Side-chain swaps in an antibody against a Streptomyces DUF5133 protein

The target was a DUF5133 domain-containing protein from Streptomyces.

Target sequence: MLMANPATLRNLVKRYESLRSAHARLGTSESSRRLEDVSYTLCVTTGTRTVPDALAAAAARLGAVPSAGPLGTSAGPAEVQLTA

Starting antibody Fv, numbered sequentially along each chain: VH: EVQLVESGGGLVQPGRSLRLSCTASGFTLSGHFMSWVRQAPGKGLEWVAEISNGIIFLHTEYAESVKGRFTISRDDSKSIVYLQMNSLRTEDTALYYCTRMIDPVLILSDNEDFNKDVWGKGTTVTVSS VL: DIQMTQSPSSVSASVGDRVTITCRASQSIDSVLNWYQQKPGKAPKLLIYADSNLASGVPSRFSGSGSGTDFTLTISSLQPEDFASYFCQQVDLDSSTFGGGTKVEME

The predicted pose of the binder on its target:
Amino acid sequence: MLMANPATLRNLVKRYESLRSAHARLGTSESSRRLEDVSYTLCVTTGTRTVPDALAAAAARLGAVPSAGPLGTSAGPAEVQLTA
Amino acid sequence: EVQLVESGGGLVQPGRSLRLSCTASGFTLSGHFMSWVRQAPGKGLEWVAEISNGIIFLHTEYAESVKGRFTISRDDSKSIVYLQMNSLRTEDTALYYCTRMIDPVLILSDNEDFNKDVWGKGTTVTVSS
Amino acid sequence: DIQMTQSPSSVSASVGDRVTITCRASQSIDSVLNWYQQKPGKAPKLLIYADSNLASGVPSRFSGSGSGTDFTLTISSLQPEDFASYFCQQVDLDSSTFGGGTKVEME
């Protein structure tokens, strides 16, 4: 069974971050559809059913600490140091 | 008026440190990936560093030539991006631009905050003994 | 890292000429390739993003094409304001590389 490598997962998370920021600002049907598409791929890639679970799985696999946001509880975001 | 203004450049000896600042105005810095690009006198452009928007994770990336010596950071509440430059070398001599590069994921948007690049005028760093 | 080889390094041309600038990646890229214009003493300005898309306010005489390893910027009919330096940029989500640049100057 082939699993997504860390670099692929990191790139997918960056795409999600971009599209979430864009949709929050723009609020269009196009930005919504793009966000839904990347969210689906993120869930499939992480073997989860929801975006919060997908992002938690991604954080665990990438050794990342979430920023202060819906998923994060840290006092401040740590710089993500991802090993290639 | 959308603007990026760099400051903190100067003349320093090799091995010393400088901190560059980039102040954003006319747009909300929060939500944007930000970058530093440098240009040595009479030379081409060299990408230096990038910092993510930090919505989920804060990501930083560096050119190999500066990795371990430079640190990019941001303070969205002050609308400032920083570049801490340690262990400076003569090869680091350049005009340093702060830039908000276009995000290709957002190309279908008509919003100028996401479909237009923004560059400052740059700040000069000279590393000479 | 991906190396971007840009050619020619300079070109002498006249108003009305067709000018073609190429960038070659050392490996096939599955990422964004952009083109920038820079006039002396000014910051760069985006012309083409994601291989072939015209940036806002850029005249239609500029076009981008290519894929994989070979990319081309074309100016179909050179205008006086087009004498400048041009740079390609490969953008990956974790890195970016500029080509060495092409100076387009008056013959």

All structures here came from computer models, and every effect on binding was predicted from them rather than measured.

The first mutant, heavy-chain Ile56Val, ranked level with the starting design. In CDR-H2, valine touched the same target residues as isoleucine, Tyr16, Glu17 and Leu55, and kept the backbone hydrogen bonds to target Ser67. The extra methyl group of isoleucine seemed dispensable. The start remained the parent sequence, the design on which new swaps were made.

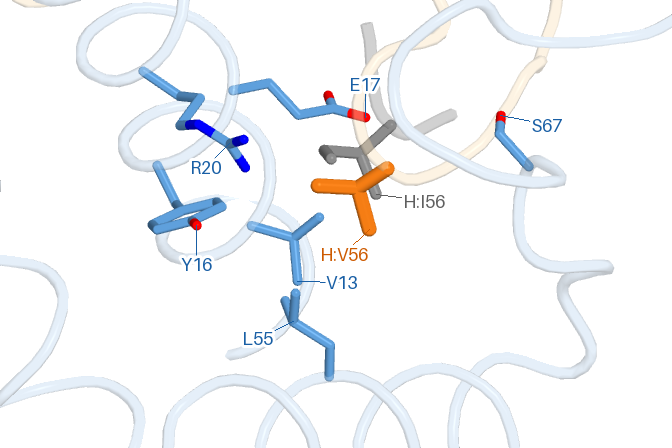
Heavy-chain Ile56Val, with the old side chain in gray, the new one in orange, and target residues including Tyr16, Glu17 and Leu55 in blue. In every panel, a dashed line is a polar contact in that particular model; some don't hold up in repeat predictions, and the text doesn't count them.

Heavy-chain Leu108Gly, in CDR-H3, also left the ranking about unchanged. Leucine had rested against target Glu30 and Arg34, whereas glycine, with no side chain, made no lasting contact. The antibody adopted a different pose, which may have offset the loss.

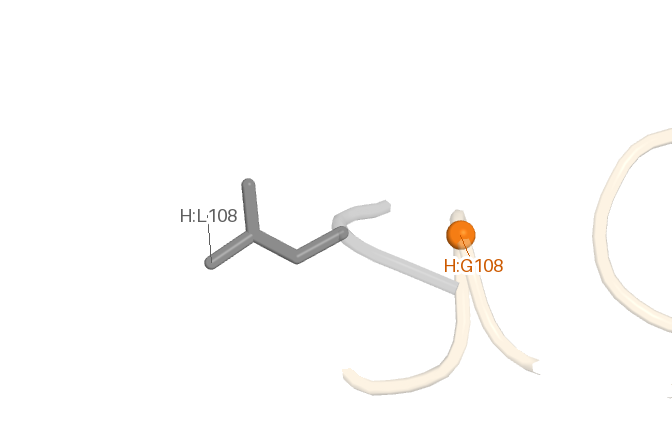
Heavy-chain Leu108Gly, with the old binder laid onto the new pose and no target residue near enough to draw.

Combined as heavy-chain Ile56Val/Leu108Gly, the two swaps underperformed the parent sequence in silico. The complex could not be modelled reliably, so there were no new contacts to inspect. Trimming two loops at once may have removed support that either could spare alone.

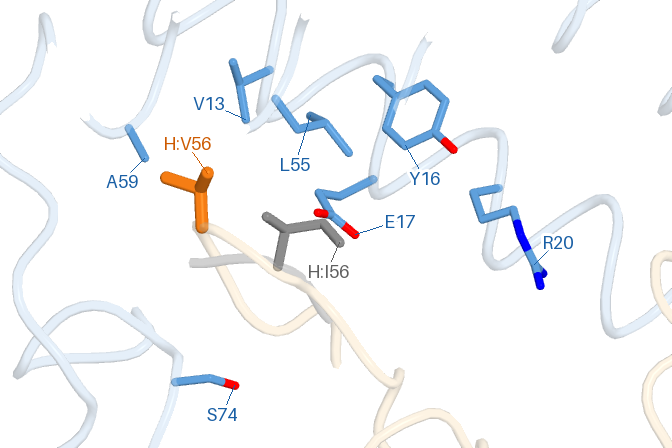
The heavy-chain Ile56Val site of the double mutant, with target Tyr16, Glu17 and Leu55.

Heavy-chain Ser30Tyr/Gly54Arg ranked about the same as the parent sequence. In CDR-H1, Ser30 had made no consistent contact, while tyrosine reached target Gly69, Pro70 and Thr73 in a different pose. In CDR-H2, Arg54 lay against target Ser67, replacing the glycine's backbone hydrogen bond. The added contacts brought no clear predicted benefit, and neither swap was kept.

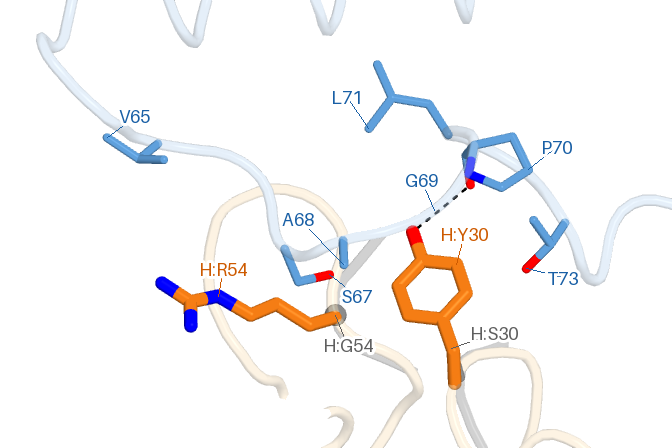
Heavy-chain Ser30Tyr/Gly54Arg near target Ser67, Gly69, Pro70 and Thr73, with the old binder laid onto the new pose.

With heavy-chain Leu108Asn, the result was another near tie. The polar asparagine gave up leucine's contacts with target Glu30 and Arg34, and the pose changed. As with glycine, this suggested that the leucine was not essential by itself.

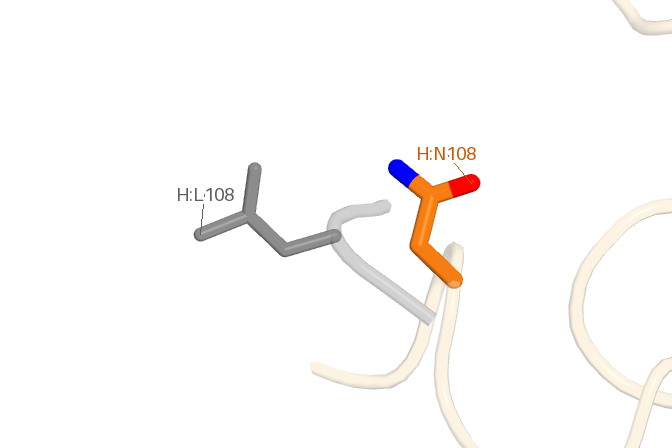
Heavy-chain Leu108Asn, with the old binder superimposed on the new pose and no target residue within drawing range.

The CDR-H3 mutant heavy-chain Leu106Val/Phe114Leu ranked lower. In the parent sequence, Leu106 touched target Leu19, and Phe114 covered target Ala22 and Leu26, a hydrophobic strip along a helix. Both replacements were still nonpolar but smaller, and may have covered that strip less well. No dependable pose emerged to confirm this or to separate their effects.

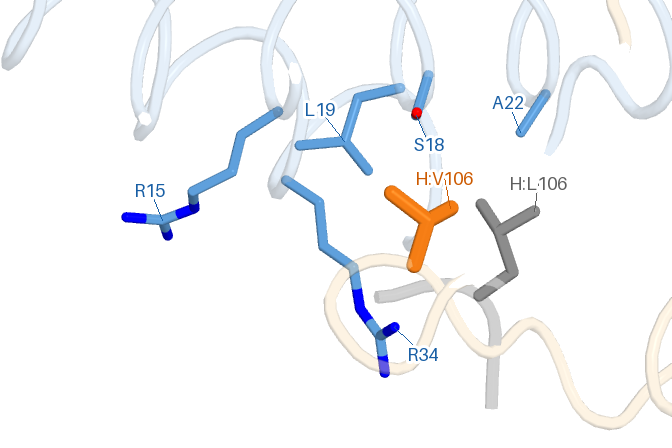
Heavy-chain Leu106Val beside target Ser18, Leu19 and Ala22.

Heavy-chain Gly31Asp/Ile56Val outperformed the parent sequence in silico. In CDR-H1, Asp31 kept glycine's backbone hydrogen bond to target Ser21 and added a salt bridge to target Arg25. The pose shifted, bringing heavy-chain Thr28 against that arginine and letting heavy-chain Asn53 hydrogen-bond to target Ser21. Val56 gained contact with target Val13, and its backbone bonded to target Glu17 instead of Ser67.

Since Ile56Val alone had been neutral, the aspartate and its charge pairing were the likelier source of the gain, although the swaps may have cooperated. Both went into the new parent sequence.

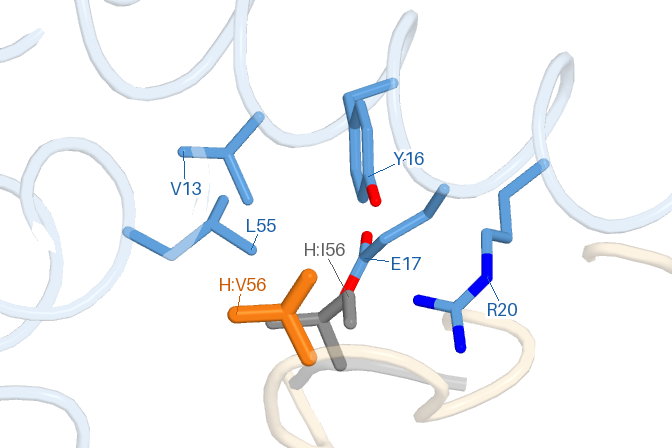
The Ile56Val site of heavy-chain Gly31Asp/Ile56Val, with target Val13, Tyr16, Glu17 and Leu55.

Heavy-chain Phe33Ile, in CDR-H1, performed on a par with this parent sequence and was not retained. The phenylalanine ring had lain against target Lys14 and Glu17, while isoleucine only grazed target Lys14 and Ser18. In the shifted pose, heavy-chain His59 reached target Arg10, possibly compensating.

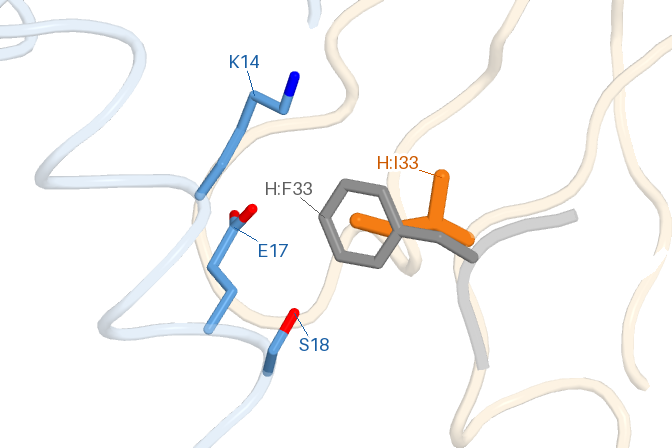
Heavy-chain Phe33Ile with target Lys14, Glu17 and Ser18.

Heavy-chain Phe57His/Ile107Ala ranked far lower. Phe57, in CDR-H2, had nestled among target Val13, Ala59 and Ala64 and bonded through its backbone to target Glu17. The backbone of Ile107, in CDR-H3, had bonded to target Arg34. A more polar histidine plausibly suited the ring's nonpolar neighbours poorly, but the mutant's placement was too uncertain to interpret, and either swap could have been responsible.

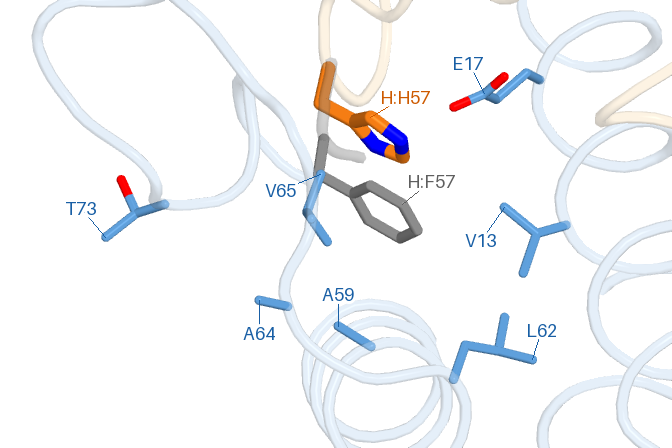
Heavy-chain Phe57His among target Val13, Glu17, Ala59 and Ala64.

The heavy-chain Asn53Asp/Leu108Phe mutant underperformed by a wide margin in silico. Asn53, in CDR-H2, had hydrogen-bonded to target Ser21 and the backbone of target Glu17, while Leu108 had touched target Glu30 and Ser31. Aspartate lacks asparagine's hydrogen-bond donor and would put a negative charge near target Glu17. That was only a possible explanation, since the pose was unresolved and a bulky ring had arrived at the same time.

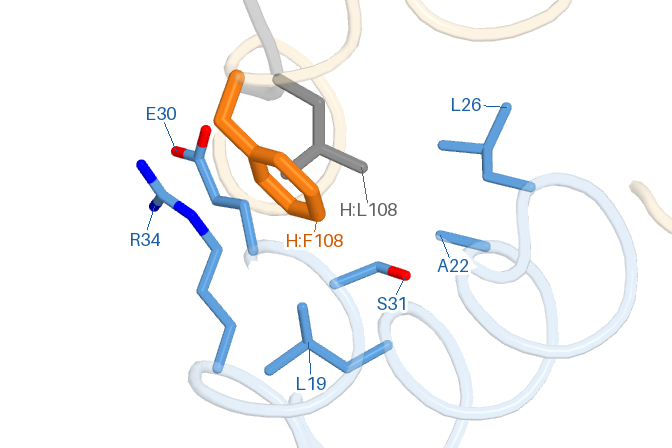
Heavy-chain Leu108Phe near target Leu26, Glu30, Ser31 and Arg34.

Heavy-chain Ser109Leu ranked higher and became the parent sequence. The CDR-H3 serine had no stable partner, but leucine reached target Leu26, Glu30 and Ser31. As the pose adjusted, heavy-chain Phe57 lost contact with target Ala59, and heavy-chain Leu108 with target Glu30. This single swap came out ahead despite those losses, probably because the larger nonpolar side chain extended coverage of the hydrophobic strip at target Leu26.

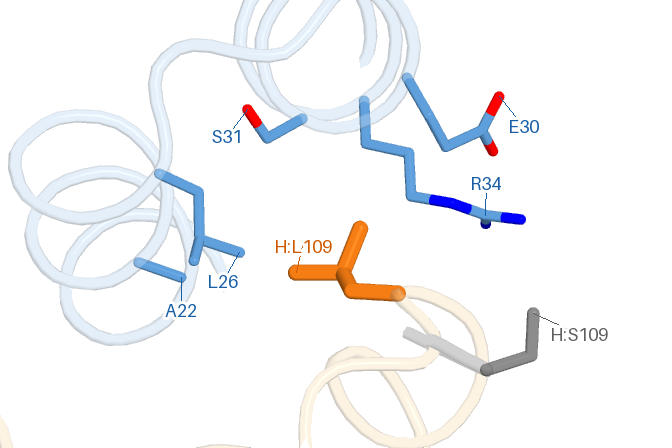
Heavy-chain Ser109Leu with target Leu26, Glu30 and Ser31, the old binder laid onto the new pose.

Heavy-chain Asn53Pro/Leu106Arg fell far below the parent sequence in the ranking. Proline has no side-chain amide to reproduce the hydrogen bonds from Asn53 to target Glu17 and Ser21, and it constrains the loop. Arginine brought a charge to where Leu106 had fitted against target Ser18, Leu19 and Ala22. Either could have been disruptive, and the modelling gave no trustworthy arrangement to tell them apart.

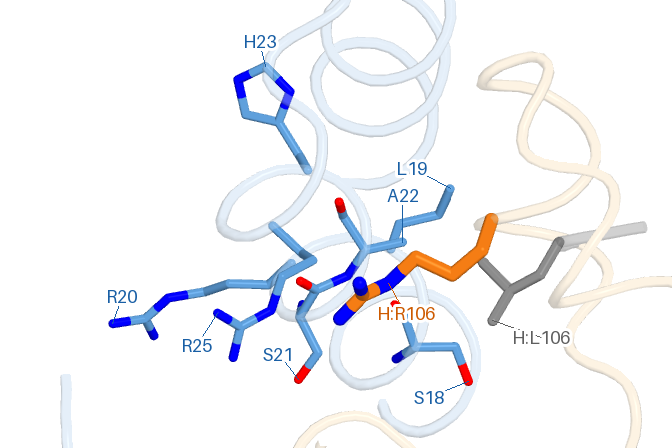
Heavy-chain Leu106Arg near target Ser18, Leu19 and Ala22, with the mutant laid onto the earlier design's pose.

The mutant heavy-chain Val105Ala/light-chain Leu93Gln outperformed the parent sequence in silico, and both swaps were carried forward. In CDR-H3, alanine retained valine's contacts with target Arg15 and Leu19. In CDR-L3, leucine had touched target Ala7, Arg10 and Asn11 and made a backbone hydrogen bond to target Lys14. Glutamine kept only the Ala7 contact, while light-chain Asp94 came to rest against target Arg10.

A polar side chain may suit this largely polar stretch of the target, but the contacts did not clearly explain the gain, and neither swap was tested alone.

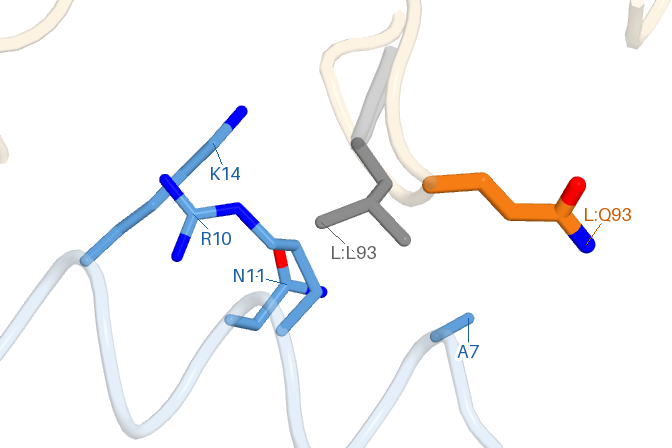
Light-chain Leu93Gln with target Ala7, Arg10, Asn11 and Lys14.

Heavy-chain Gly54Leu/Leu109His ranked much lower. Gly54 had no regular contact in the parent sequence, and leucine there reached target Val13 and Glu17. His109 hydrogen-bonded to target Glu30 but gave up leucine's packing around target Leu26. The shifted pose added contacts, including a salt bridge from heavy-chain Asp103 to target Arg15, yet heavy-chain Phe33, Asn53 and Ile55 all lost interactions with target Glu17. The new contacts apparently could not replace the old.

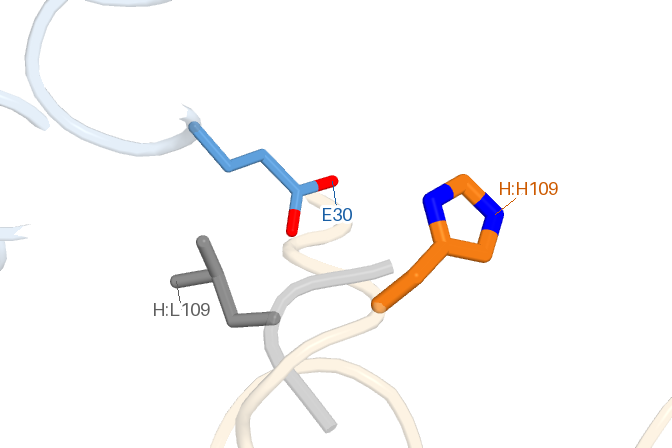
Heavy-chain Leu109His beside target Glu30, with the old binder overlaid on the new pose.

Heavy-chain Phe33Val/Phe114Thr underperformed in silico. Val33 only brushed target Ser18, where the ring had met target Lys14 and Glu17. Thr114 held none of phenylalanine's contacts with target Ala22, Arg25 and Leu26. The pose moved, and although CDR-H2 gained backbone hydrogen bonds, heavy-chain Thr28 and His59 lost packing. Since a smaller residue had been tolerated at position 33 earlier, losing Phe114 was the more suspect change, though it was not isolated.

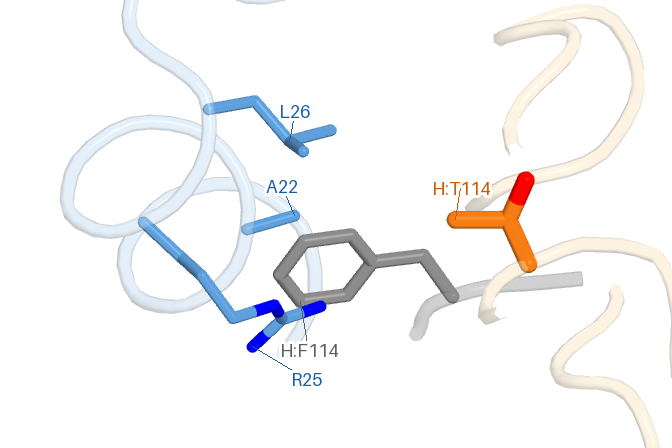
Heavy-chain Phe114Thr with target Ala22, Arg25 and Leu26.

For heavy-chain Phe33His/Gly54Gln, the drop in rank was large. His33 exchanged packing against target Lys14 and Glu17 for hydrogen bonds to the target's Lys14 backbone and Ser18, and Gln54 gained a backbone bond to target Ser67. Meanwhile the pose shifted, and heavy-chain His59 lost both its hydrogen bond and its packing with target Glu17. Disturbing the contacts around that glutamate may have cost more than the new bonds returned.

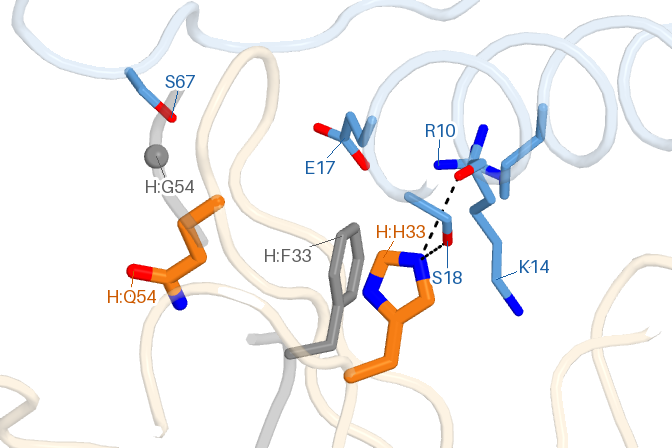
Heavy-chain Phe33His/Gly54Gln with target Lys14, Glu17, Ser18 and Ser67.

Heavy-chain Gly54Gln/Leu106Arg also ranked far lower, and no reliable binding arrangement was predicted. Glutamine replaced a flexible glycine that had no steady partner, and arginine replaced the leucine facing target Ser18, Leu19 and Ala22. A charge on that mostly nonpolar patch was a plausible cause, but both swaps had only appeared in poorly ranked pairs, so their shares remained unknown.

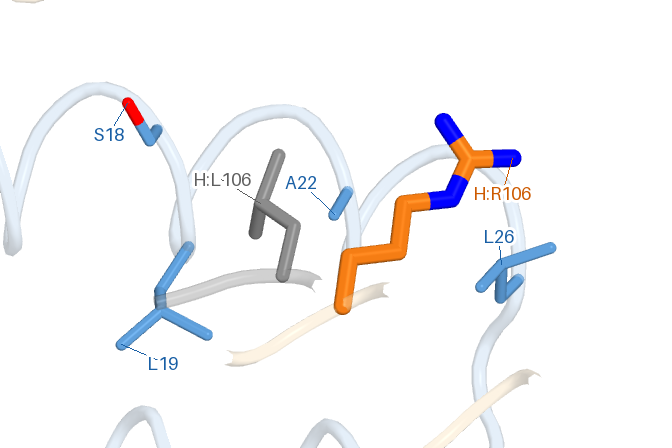
Heavy-chain Leu106Arg near target Leu19, Ala22 and Leu26, with the mutant superimposed on the earlier design's pose.

Heavy-chain Leu108Phe alone roughly matched the parent sequence and was not adopted. Like leucine, the ring leaned on target Arg34. With a shift in pose, light-chain Gln93 gained target Asn11, while heavy-chain Leu109 lost target Leu26 and light-chain Asp94 lost target Arg10. This tolerance pointed to Asn53Asp as the likelier problem in the earlier pairing, though the parent sequence had changed since then.

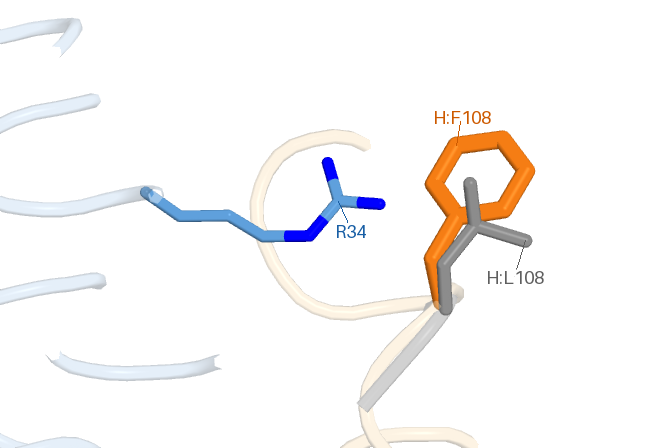
Heavy-chain Leu108Phe next to target Arg34.

The best design overall carried heavy-chain Gly31Asp/Ile56Val/Val105Ala/Ser109Leu and light-chain Leu93Gln. It ranked far higher than the start, and its interface was predicted with moderate confidence.

Final sequence: VH: EVQLVESGGGLVQPGRSLRLSCTASGFTLSDHFMSWVRQAPGKGLEWVAEISNGIVFLHTEYAESVKGRFTISRDDSKSIVYLQMNSLRTEDTALYYCTRMIDPALILLDNEDFNKDVWGKGTTVTVSS VL: DIQMTQSPSSVSASVGDRVTITCRASQSIDSVLNWYQQKPGKAPKLLIYADSNLASGVPSRFSGSGSGTDFTLTISSLQPEDFASYFCQQVDQDSSTFGGGTKVEME

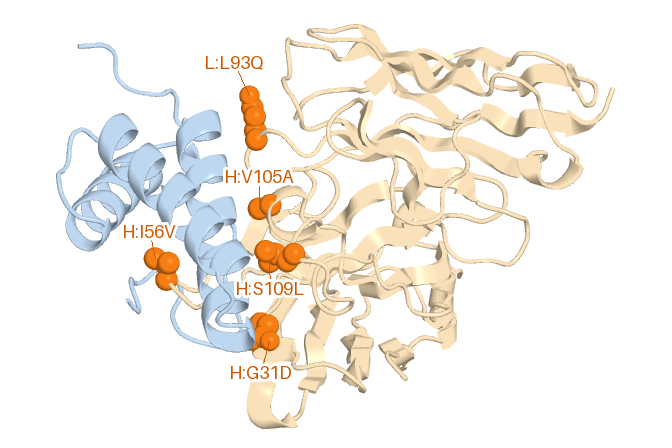
The whole final complex, with the target in pale blue, the binder in pale orange, and side chains that differ from the start as orange spheres.

Taken together, the predictions favored a binder that laid sizeable nonpolar side chains along target Leu19, Ala22 and Leu26, supplied by heavy-chain Leu106, Leu109 and Phe114, with an acidic residue at heavy-chain position 31 to meet target Arg25. They also favored an intact cluster around target Glu17, with hydrogen bonds from heavy-chain Asn53 and His59 and packing from heavy-chain Phe33, Ile55 and Val56. Nearby, heavy-chain Phe57 covered target Val13 and the loop from Val80 to Leu82, while heavy-chain Glu50, never varied, formed a salt bridge with target Lys14.

There was more freedom at heavy-chain position 108, where glycine, asparagine and phenylalanine were each neutral as single swaps, and at position 56, which accepted isoleucine or valine. Heavy-chain Ala105 and light-chain Gln93 were favored as a pair. The predictions argued against shrinking or charging the residues on the hydrophobic strip, replacing heavy-chain Asn53 or Phe57, and trading established packing for new hydrogen bonds. Those warnings all came from double mutants, so they applied most firmly to the combinations tried.